A methionine, flanked by a leucine and a pair of glutamates in a loop, marks the binding site on this NUDIX hydrolase from Campylobacterota. The site also takes in a glutamate-rich helix, and the binder is a helical minibinder of 65 residues. None of the binders has been made or assayed, so all structures and outcomes are computed predictions.

Target sequence: MDKINKISILKEPNFVKPIEITYTHKGVQRIWEAVVTHDSVAILLWHKEKDSFVIVKQLRPPIFNANPSDGYMHELCAGIVDKEISKIEIAREEVLEECGFDVPLKKMQRVTSFYTSVGISGAKQTLYYAQIDESMKLNDGGGLMEEDIEVIYLSTSKAREFLFDESYQKTPGMMMAFYWFFENIKN

Starting binder: MEDRKDYAGGGGNPRLRAAYRKLREEEREFVKELRPLKEEIGLENARKLLKEFKEELIEAIRKAR

Computed backbone of the complex, before any changes:
């Protein structure tokens, strides 16, 4: 049974960096509390043969804290930019690690980028797209070691209904990515 | 414009993140060698090799902890 055992004030941050920004806006000095976090990549995957998006489901402690009845998110395959390799190479690695597909770099398409939570962070997410097939399935996915990432095949015919069914916790990036796909790939 | 609690990223257990990062680095180097080999030995054999490598690496990391 999943549960939150303890919540405490973070005194010595190791991953996220809380900051205070003092700035002048139209002649007035102001203060803003923010968090410096990593940029990220996200990848929309379409399995053409199964006519399905390949997405992931995982427990997110911040969501679990906000919604104790359900801490699970449905997300695009994603990862943080915390390595010296390029964003597209990070995207390729995340797809292999989380979903099990080894997508050649030349089959990865950069779609766009956007900010994810602008009131608190300047972190930017870059969205990629790839069509995949079974010849690319190099492992089972699910993440590394104790990561518990579930791979979900979501039929494109049910994708719009899924996005507006609020019993599933989802990200805005996924919503945009699905509609980009319907407008630009399979219209 | 109001902030949302749905931002990406997040804190994780620092010791677990370090172990995952090391595992990912080792896996990355192995996969670089595996890709050209996959064309010689086929997809199914490449899958078996990667699975065995990951299992051995994870076990070794757990024993060192």

In the starting model, binder helix 2 runs along the target helix containing Arg92 to Glu97, while helix 3 follows the target from Ser135 to Met145. Each candidate mutates the baseline, the best binder so far, and is compared with it.

## Candidate 1: D3S/G9L

Neither binder Asp3, in the N-terminal loop, nor Gly9, in helix 1, makes lasting contact with the target. The main point about D3S/G9L is that it strengthens the predicted interaction, and it becomes the baseline.

The pose shifts: Leu9 rests against target Glu146 and Glu147, Ser3 grazes target Phe15 and Asp82, and binder Arg65 gains a salt bridge to target Glu146. Leucine may supply surface and helix stability that glycine lacks, although neither mutation is isolated.

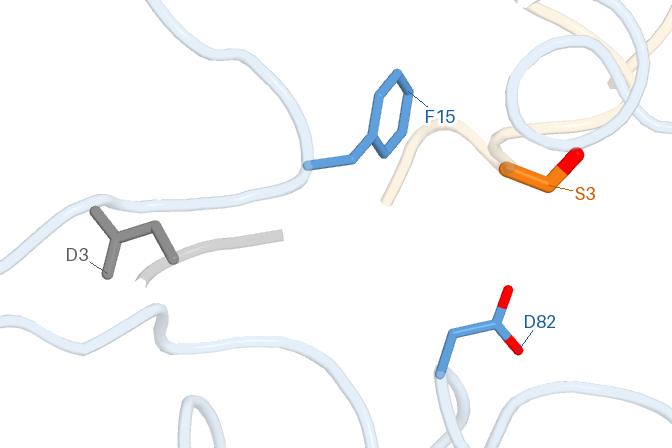
D3S near target Phe15 and Asp82, with the old binder overlaid on the new pose, the old side chain gray, the new one orange and target residues blue. Dashes in these pictures mark polar contacts in a single prediction; the text goes by what most predictions agree on, which may be fewer bonds.

## Candidate 2: K5R/L43F

Binder Lys5, in helix 1, forms salt bridges with target Glu94, Glu98 and Glu147, while Leu43, in helix 3, lies against target Ser135 and Leu138. All told, the K5R/L43F variant is predicted to bind far more weakly and is dropped.

No reliable pose emerges, so contacts cannot explain the loss. Either bulkier side chain might fit poorly.

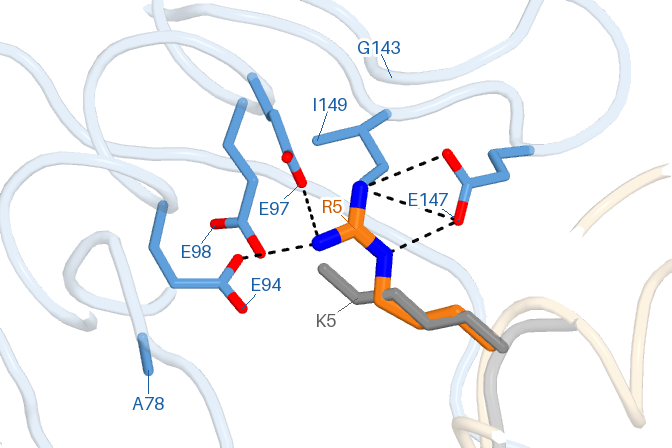
K5R with target residues including Glu94, Glu97, Glu98 and Glu147.

## Candidate 3: E27Y/I58E

Binder Glu27, in helix 2, only brushes target Asn139 and Leu144, and Ile58, in helix 3, contacts target Met145. The E27Y/I58E mutations boost predicted affinity, and both are carried forward.

Tyr27 lies against target Glu97 and Leu144, Glu58 keeps the methionine contact, and binder Lys38 gains a salt bridge to target Asp102. Replacing an acid with an aromatic ring beside the acidic helix plausibly eases repulsion and fills space, though the two effects are not separated.

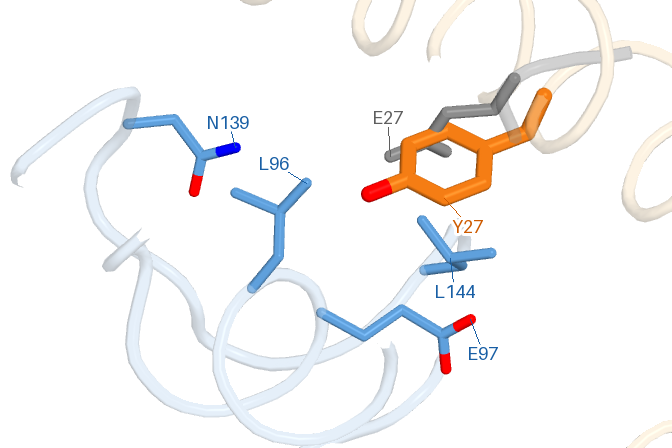
E27Y with target Leu96, Glu97, Asn139 and Leu144.

## Candidate 4: R47Q/E58A

Binder Arg47, in helix 3, hydrogen-bonds to the backbone of target Lys137 and leans on that residue and Leu138. Binder Glu58 contacts target Met145. The key result for R47Q/E58A is a stronger modelled interaction, and the pair joins the baseline.

Gln47 preserves the backbone bond and the Leu138 contact. Ala58 scarcely reaches Met145, but binder Leu57 now meets it, and binder Tyr20 settles against target Glu146. The gain may reflect removal of a positive charge near Lys137, a negative charge near the acidic loop, or both.

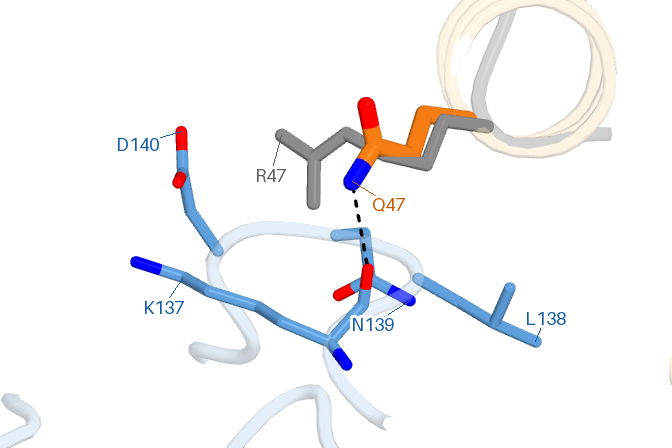
R47Q with target Lys137, Leu138, Asn139 and Asp140.

## Candidate 5: Y7E/R24L

Binder Tyr7, in helix 1, covers target Asn14 and Phe15, hydrogen-bonding to the former. Arg24, in helix 2, forms salt bridges with target Glu97 and Glu147 and lies along Leu144 and Met145. Overall, the Y7E/R24L variant is expected to bind much more weakly, so the baseline stands.

In a shifted pose, Glu7 retains only Phe15 and Leu24 only Met145. Lost polar bonds and a more negative binder probably both count against it at this acidic site.

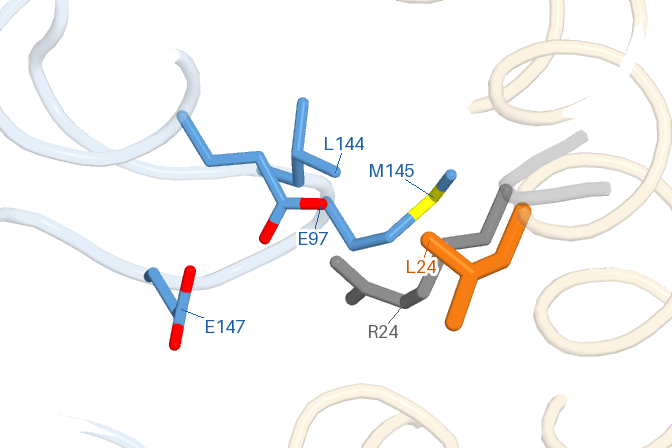
R24L with target Glu97, Leu144, Met145 and Glu147.

## Candidate 6: R4A/L43S

Binder Arg4, in helix 1, rests on target Phe15, and Leu43 on target Ser135. The R4A/L43S mutations compromise predicted affinity and are not kept.

Ala4 still reaches Phe15, whereas Ser43 leaves Ser135 and only skims target Lys137. Reduced packing at position 43 is a possible cause, although the loss of arginine's charge may contribute.

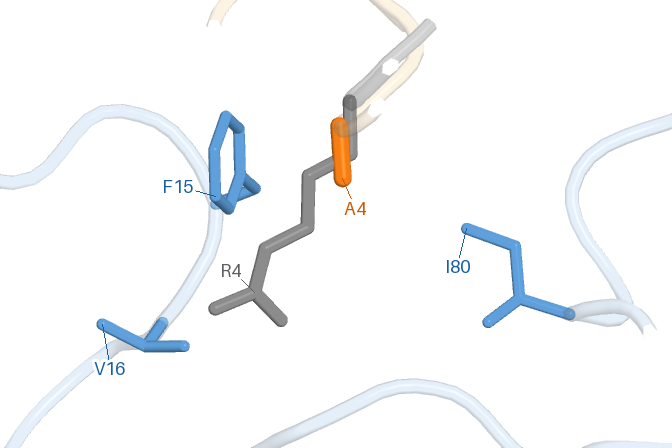
R4A with target Phe15, Val16 and Ile80.

## Candidate 7: Y7L/L43W

Binder Tyr7 engages target Asn14 and Phe15, while Leu43 touches target Ser135. The finding for Y7L/L43W is that it weakens the computed interaction, leaving the baseline in place.

Leu7 touches Asn14 but loses the hydrogen bond and the Phe15 contact. Trp43 moves onto target Lys137 and bonds to its backbone. That bond apparently fails to offset the losses, which include the salt bridge from binder Lys5 to target Glu147.

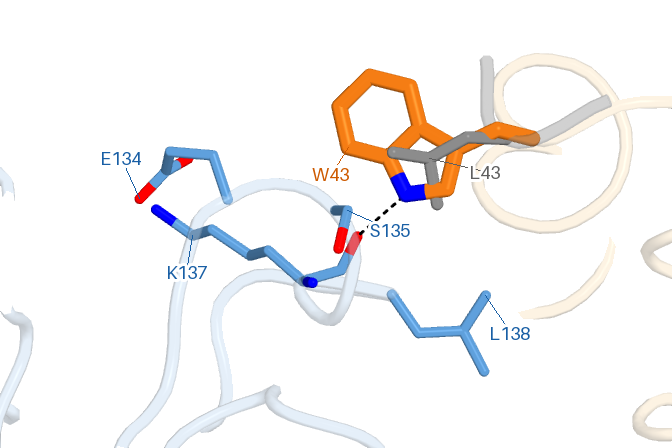
L43W with target Glu134, Ser135, Lys137 and Leu138.

## Candidate 8: Y20N/Y27D

In binder helix 2, Tyr20 lies against target Met145 and Glu146 and hydrogen-bonds to the latter, while Tyr27 covers target Glu97 and Leu144. Taken as a whole, the Y20N/Y27D variant binds far more weakly in the prediction and is set aside.

Neither Asn20 nor Asp27 holds a stable contact. These short side chains probably cannot span the gap that the rings fill, and aspartate puts a negative charge back near Glu97.

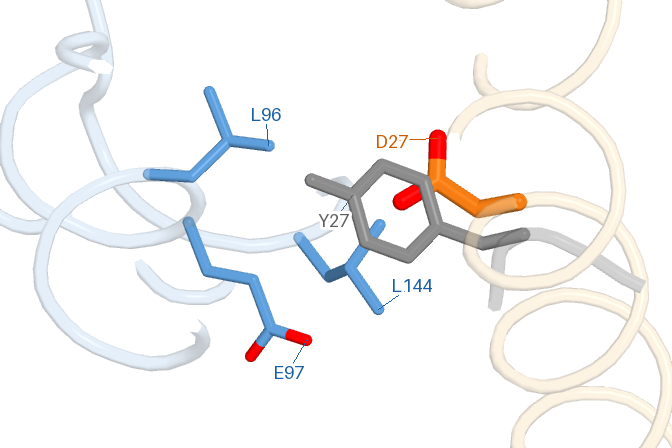
Y27D with target Leu96, Glu97 and Leu144.

## Candidate 9: I61H/R65Y

Binder Ile61, in helix 3, contacts target Met145 and Glu146, and the C-terminal Arg65 forms a salt bridge with that glutamate. The I61H/R65Y mutations severely compromise predicted affinity and are discarded.

His61 keeps only Glu146, Tyr65 has no consistent partner, and binder Tyr20 loses its hold on Glu146. This loop seems to prefer a nonpolar group at its methionine and a positive charge at the adjacent glutamate.

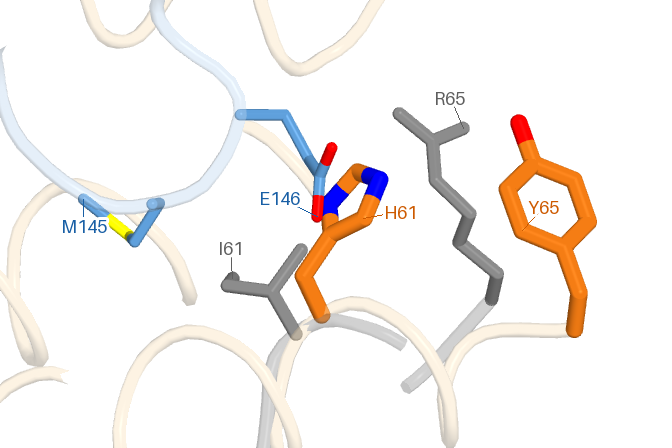
I61H and R65Y with target Met145 and Glu146.

## Candidate 10: Y20L/R35K

Binder Tyr20 engages target Met145 and Glu146. Arg35, in helix 2, forms salt bridges with target Glu93 and Asp102 while lying against the like-charged target Arg92. The main point about Y20L/R35K is that it greatly weakens the predicted interaction, and the baseline is retained.

The binder cannot be placed with confidence, so any explanation is tentative. Leucine lacks tyrosine's hydroxyl, and lysine may bridge separate acids less readily than arginine's broad guanidinium group.

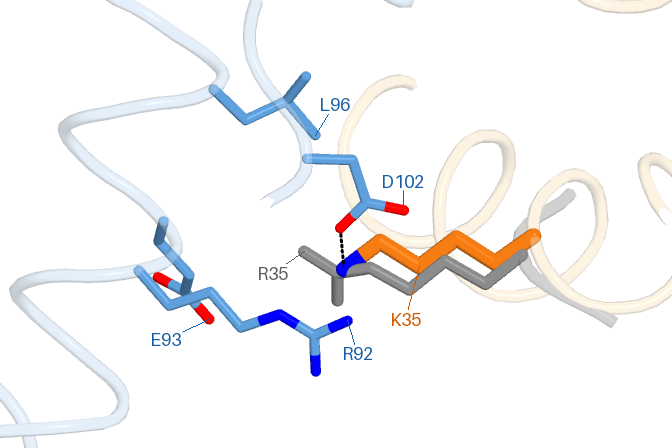
R35K with target Arg92, Glu93, Leu96 and Asp102.

## Candidate 11: R28I/L50I

Binder Arg28, in helix 2, sits near the like charge of target Lys83, and Leu50, in helix 3, rests on target Leu138 and Asn139. On balance, the R28I/L50I variant is predicted to bind more weakly and is not adopted.

Ile28 meets target Glu93 and Glu97, and Ile50 keeps leucine's partners. However, binder Arg35 loses its salt bridge to Glu93 and binder Tyr27 leaves Glu97. A nonpolar group against these acids may disturb their other contacts, though isoleucine's branching at position 50 could also matter.

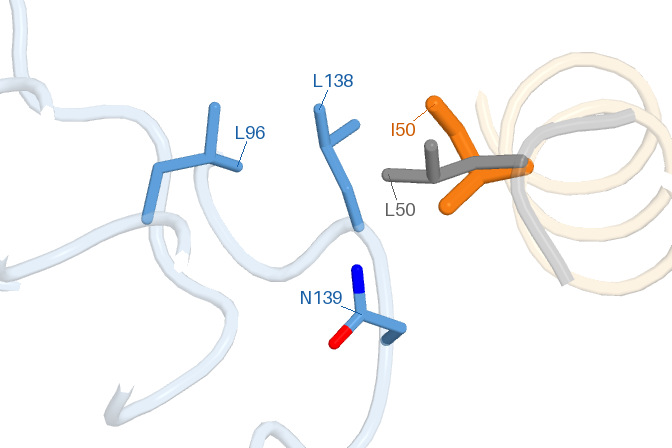
L50I with target Leu96, Leu138 and Asn139.

## Candidate 12: K38Y/Q47H

Binder Lys38, in helix 2, pairs with target Asp102, while Gln47 bonds to the backbone of target Lys137 and touches Leu138. The K38Y/Q47H mutations sharply reduce computed affinity, and neither is kept.

Tyr38 hydrogen-bonds to Asp102 and reaches Leu138. His47 lies against target Leu138 and Asn139 without the backbone bond. The added packing is probably a poor exchange for that bond and the salt bridge.

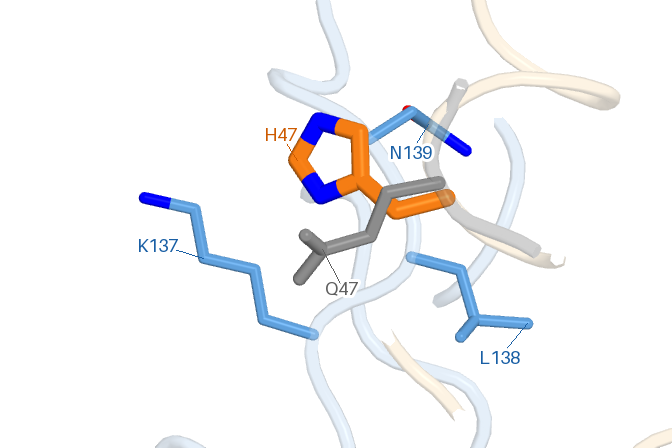
Q47H with target Lys137, Leu138 and Asn139.

## Candidate 13: Y7S/R24L

Binder Tyr7 contacts target Asn14 and Phe15, and Arg24 bridges target Glu97 and Glu147 alongside Leu144 and Met145. The key result for Y7S/R24L is a weaker modelled interaction, so the baseline holds.

Ser7 touches only Phe15. Leu24 keeps the nonpolar contacts but cannot form salt bridges. The penalty is smaller than with Y7E/R24L, which suggests that glutamate suits position 7 less well than serine does.

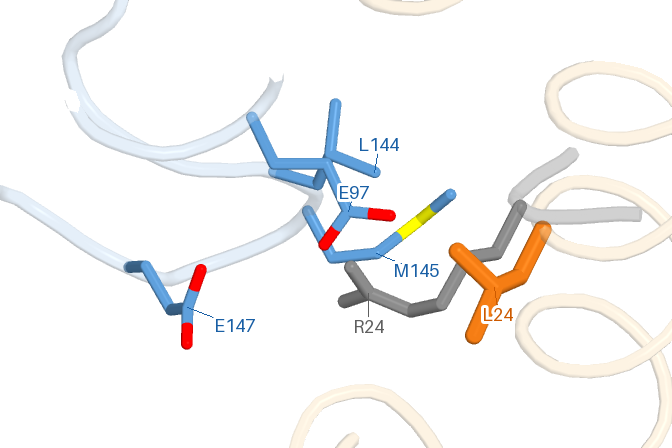
R24L beside target Glu97, Leu144, Met145 and Glu147.

## Candidate 14: M1N/R4Y

At the binder's N-terminus, Met1 grazes target Asp82 and Arg4 rests on target Phe15. All told, the M1N/R4Y variant is expected to bind about as well as the baseline, which stays unchanged.

Asn1 contacts target Ile80, and Tyr4 remains on Phe15. That contact apparently does not require arginine.

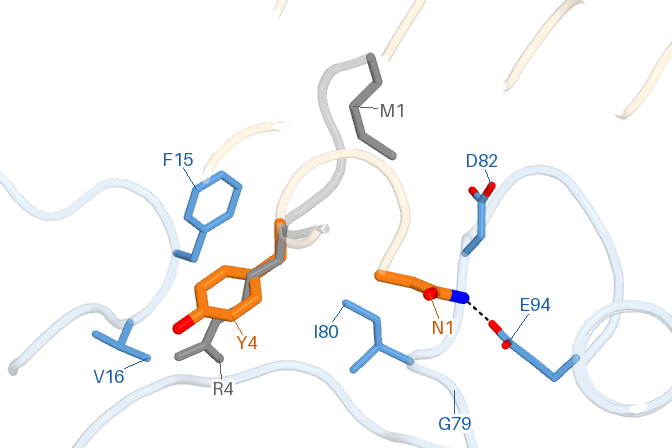
R4Y and M1N with target residues including Phe15, Val16, Ile80 and Asp82.

## Candidate 15: R24L/A58M

Binder Arg24 pairs with target Glu97 and Glu147 and lines Leu144 and Met145, while Ala58 hardly reaches that methionine. The R24L/A58M mutations lower predicted affinity and are dropped.

Met58 extends to target Met145 and Glu146, and Leu24 retains only the nonpolar contacts. Every candidate carrying R24L fares worse, which points to the missing salt bridges, although the mutation never appears alone.

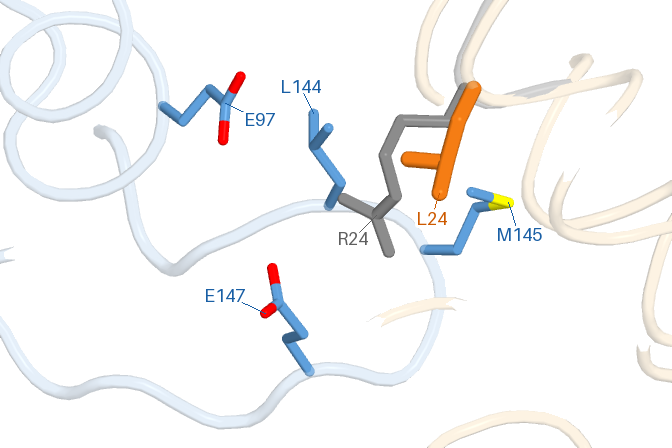
R24L among target Glu97, Leu144, Met145 and Glu147.

## Candidate 16: K5R/L43D

Binder Lys5 forms salt bridges with target Glu94, Glu97, Glu98 and Glu147, and Leu43 touches target Ser135. The finding for K5R/L43D is that it greatly weakens the computed interaction, and it is not carried forward.

Arg5 loses the bridge to Glu98, and Asp43 only brushes Ser135. Since K5R/L43F also suffers a large loss, lysine's compact ammonium group may fit this acidic cluster better, but both candidates also alter position 43.

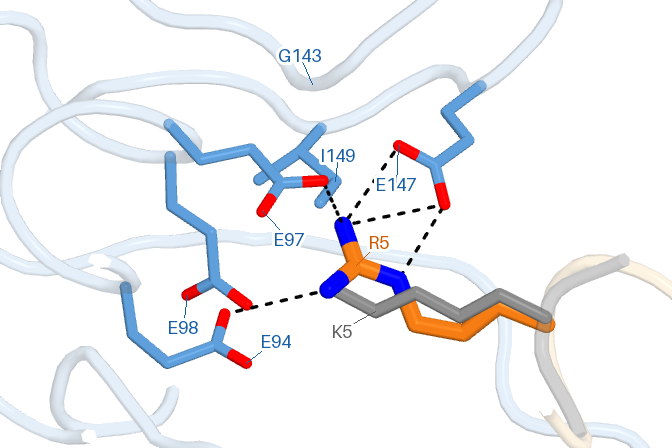
K5R amid target residues including Glu94, Glu97, Glu98 and Glu147.

## Candidate 17: Y7L/R35Y

Binder Tyr7 lies on target Asn14 and Phe15, and Arg35 bridges target Glu93 and Asp102 beside Arg92. Overall, the Y7L/R35Y variant is predicted to bind far more weakly and is set aside.

Leu7 keeps only its packing against Asn14. Tyr35 contacts target Arg92, Leu96 and Asp102 without salt bridges. The loss exceeds that of Y7L/L43W, suggesting that arginine's ion pairs outweigh any repulsion from Arg92.

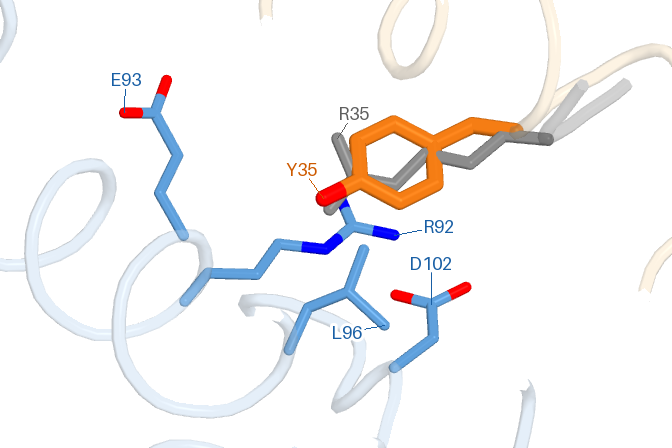
R35Y with target Arg92, Glu93, Leu96 and Asp102.

## Candidate 18: R4F/L43Y

Binder Arg4 contacts target Phe15, and Leu43 contacts target Ser135. The R4F/L43Y mutations compromise modelled affinity, and the baseline remains.

Phe4 meets target Phe15 and Ile80. Tyr43 spreads over target Ser135, Met136 and Lys137 and bonds to the Ser135 backbone. These added contacts do not explain the decline, which may instead involve binder Leu9 and Arg24 losing touch with target Glu146 and Leu144, respectively.

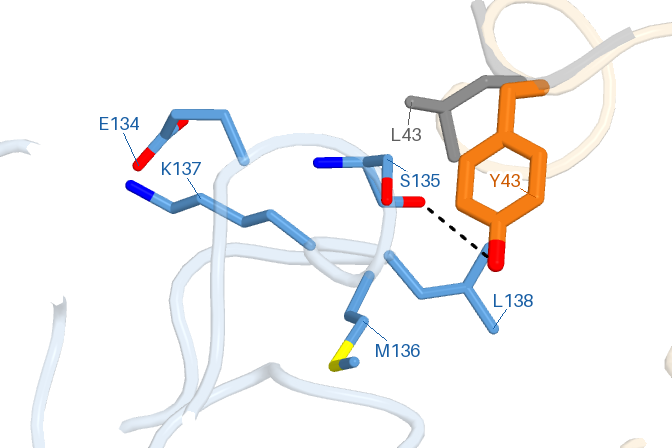
L43Y with target Glu134, Ser135, Met136, Lys137 and Leu138.

## The best design and what the target favors

Candidate 4 ranks highest and is predicted to bind far better than the start, with a confidently modelled interface. Its net mutations are D3S/G9L/E27Y/R47Q/I58A.

Final binder: MESRKDYALGGGNPRLRAAYRKLREEYREFVKELRPLKEEIGLENAQKLLKEFKEELAEAIRKAR

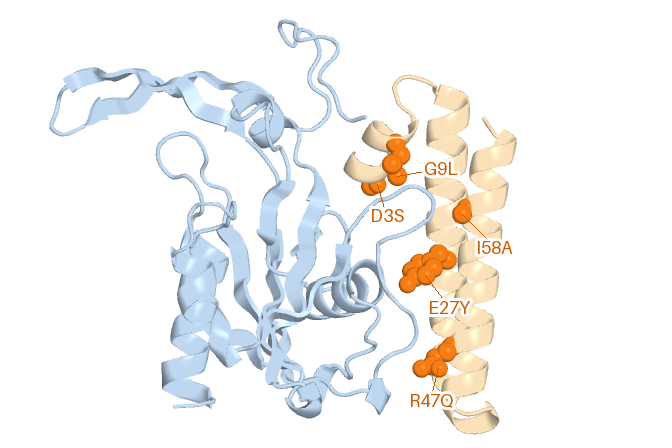
The whole final complex, with the target pale blue, the binder pale orange and side chains that differ from the start as orange spheres.

Because mutations come in pairs, preferences at single positions are inferences. The predictions favor positive side chains aimed at the target's acids: binder Lys5 in the cluster of Glu94, Glu97, Glu98 and Glu147, Arg24 between target Glu97 and Glu147, Arg35 and Lys38 at target Asp102, and Arg65 at target Glu146.

Around the target loop from Leu144 to Glu147, they favor aromatic and aliphatic cover from binder Leu9, Tyr20, Tyr27 and Ile61, with alanine sufficient at position 58. Binder Tyr7 offers both a ring and a hydrogen bond to the target's Asn14 and Phe15 loop. Along target Ser135 to Asn139, the preferred binder residues are leucines at 43 and 50 and a glutamine at 47 that bonds to the backbone. Position 4 appears more tolerant.

The predictions disfavor trading salt bridges for packing, shortening the interface tyrosines, placing acids at positions 7, 27 or 43, and substituting arginine for Lys5. Extra bulk at position 43 is also disfavored, even where it adds contacts.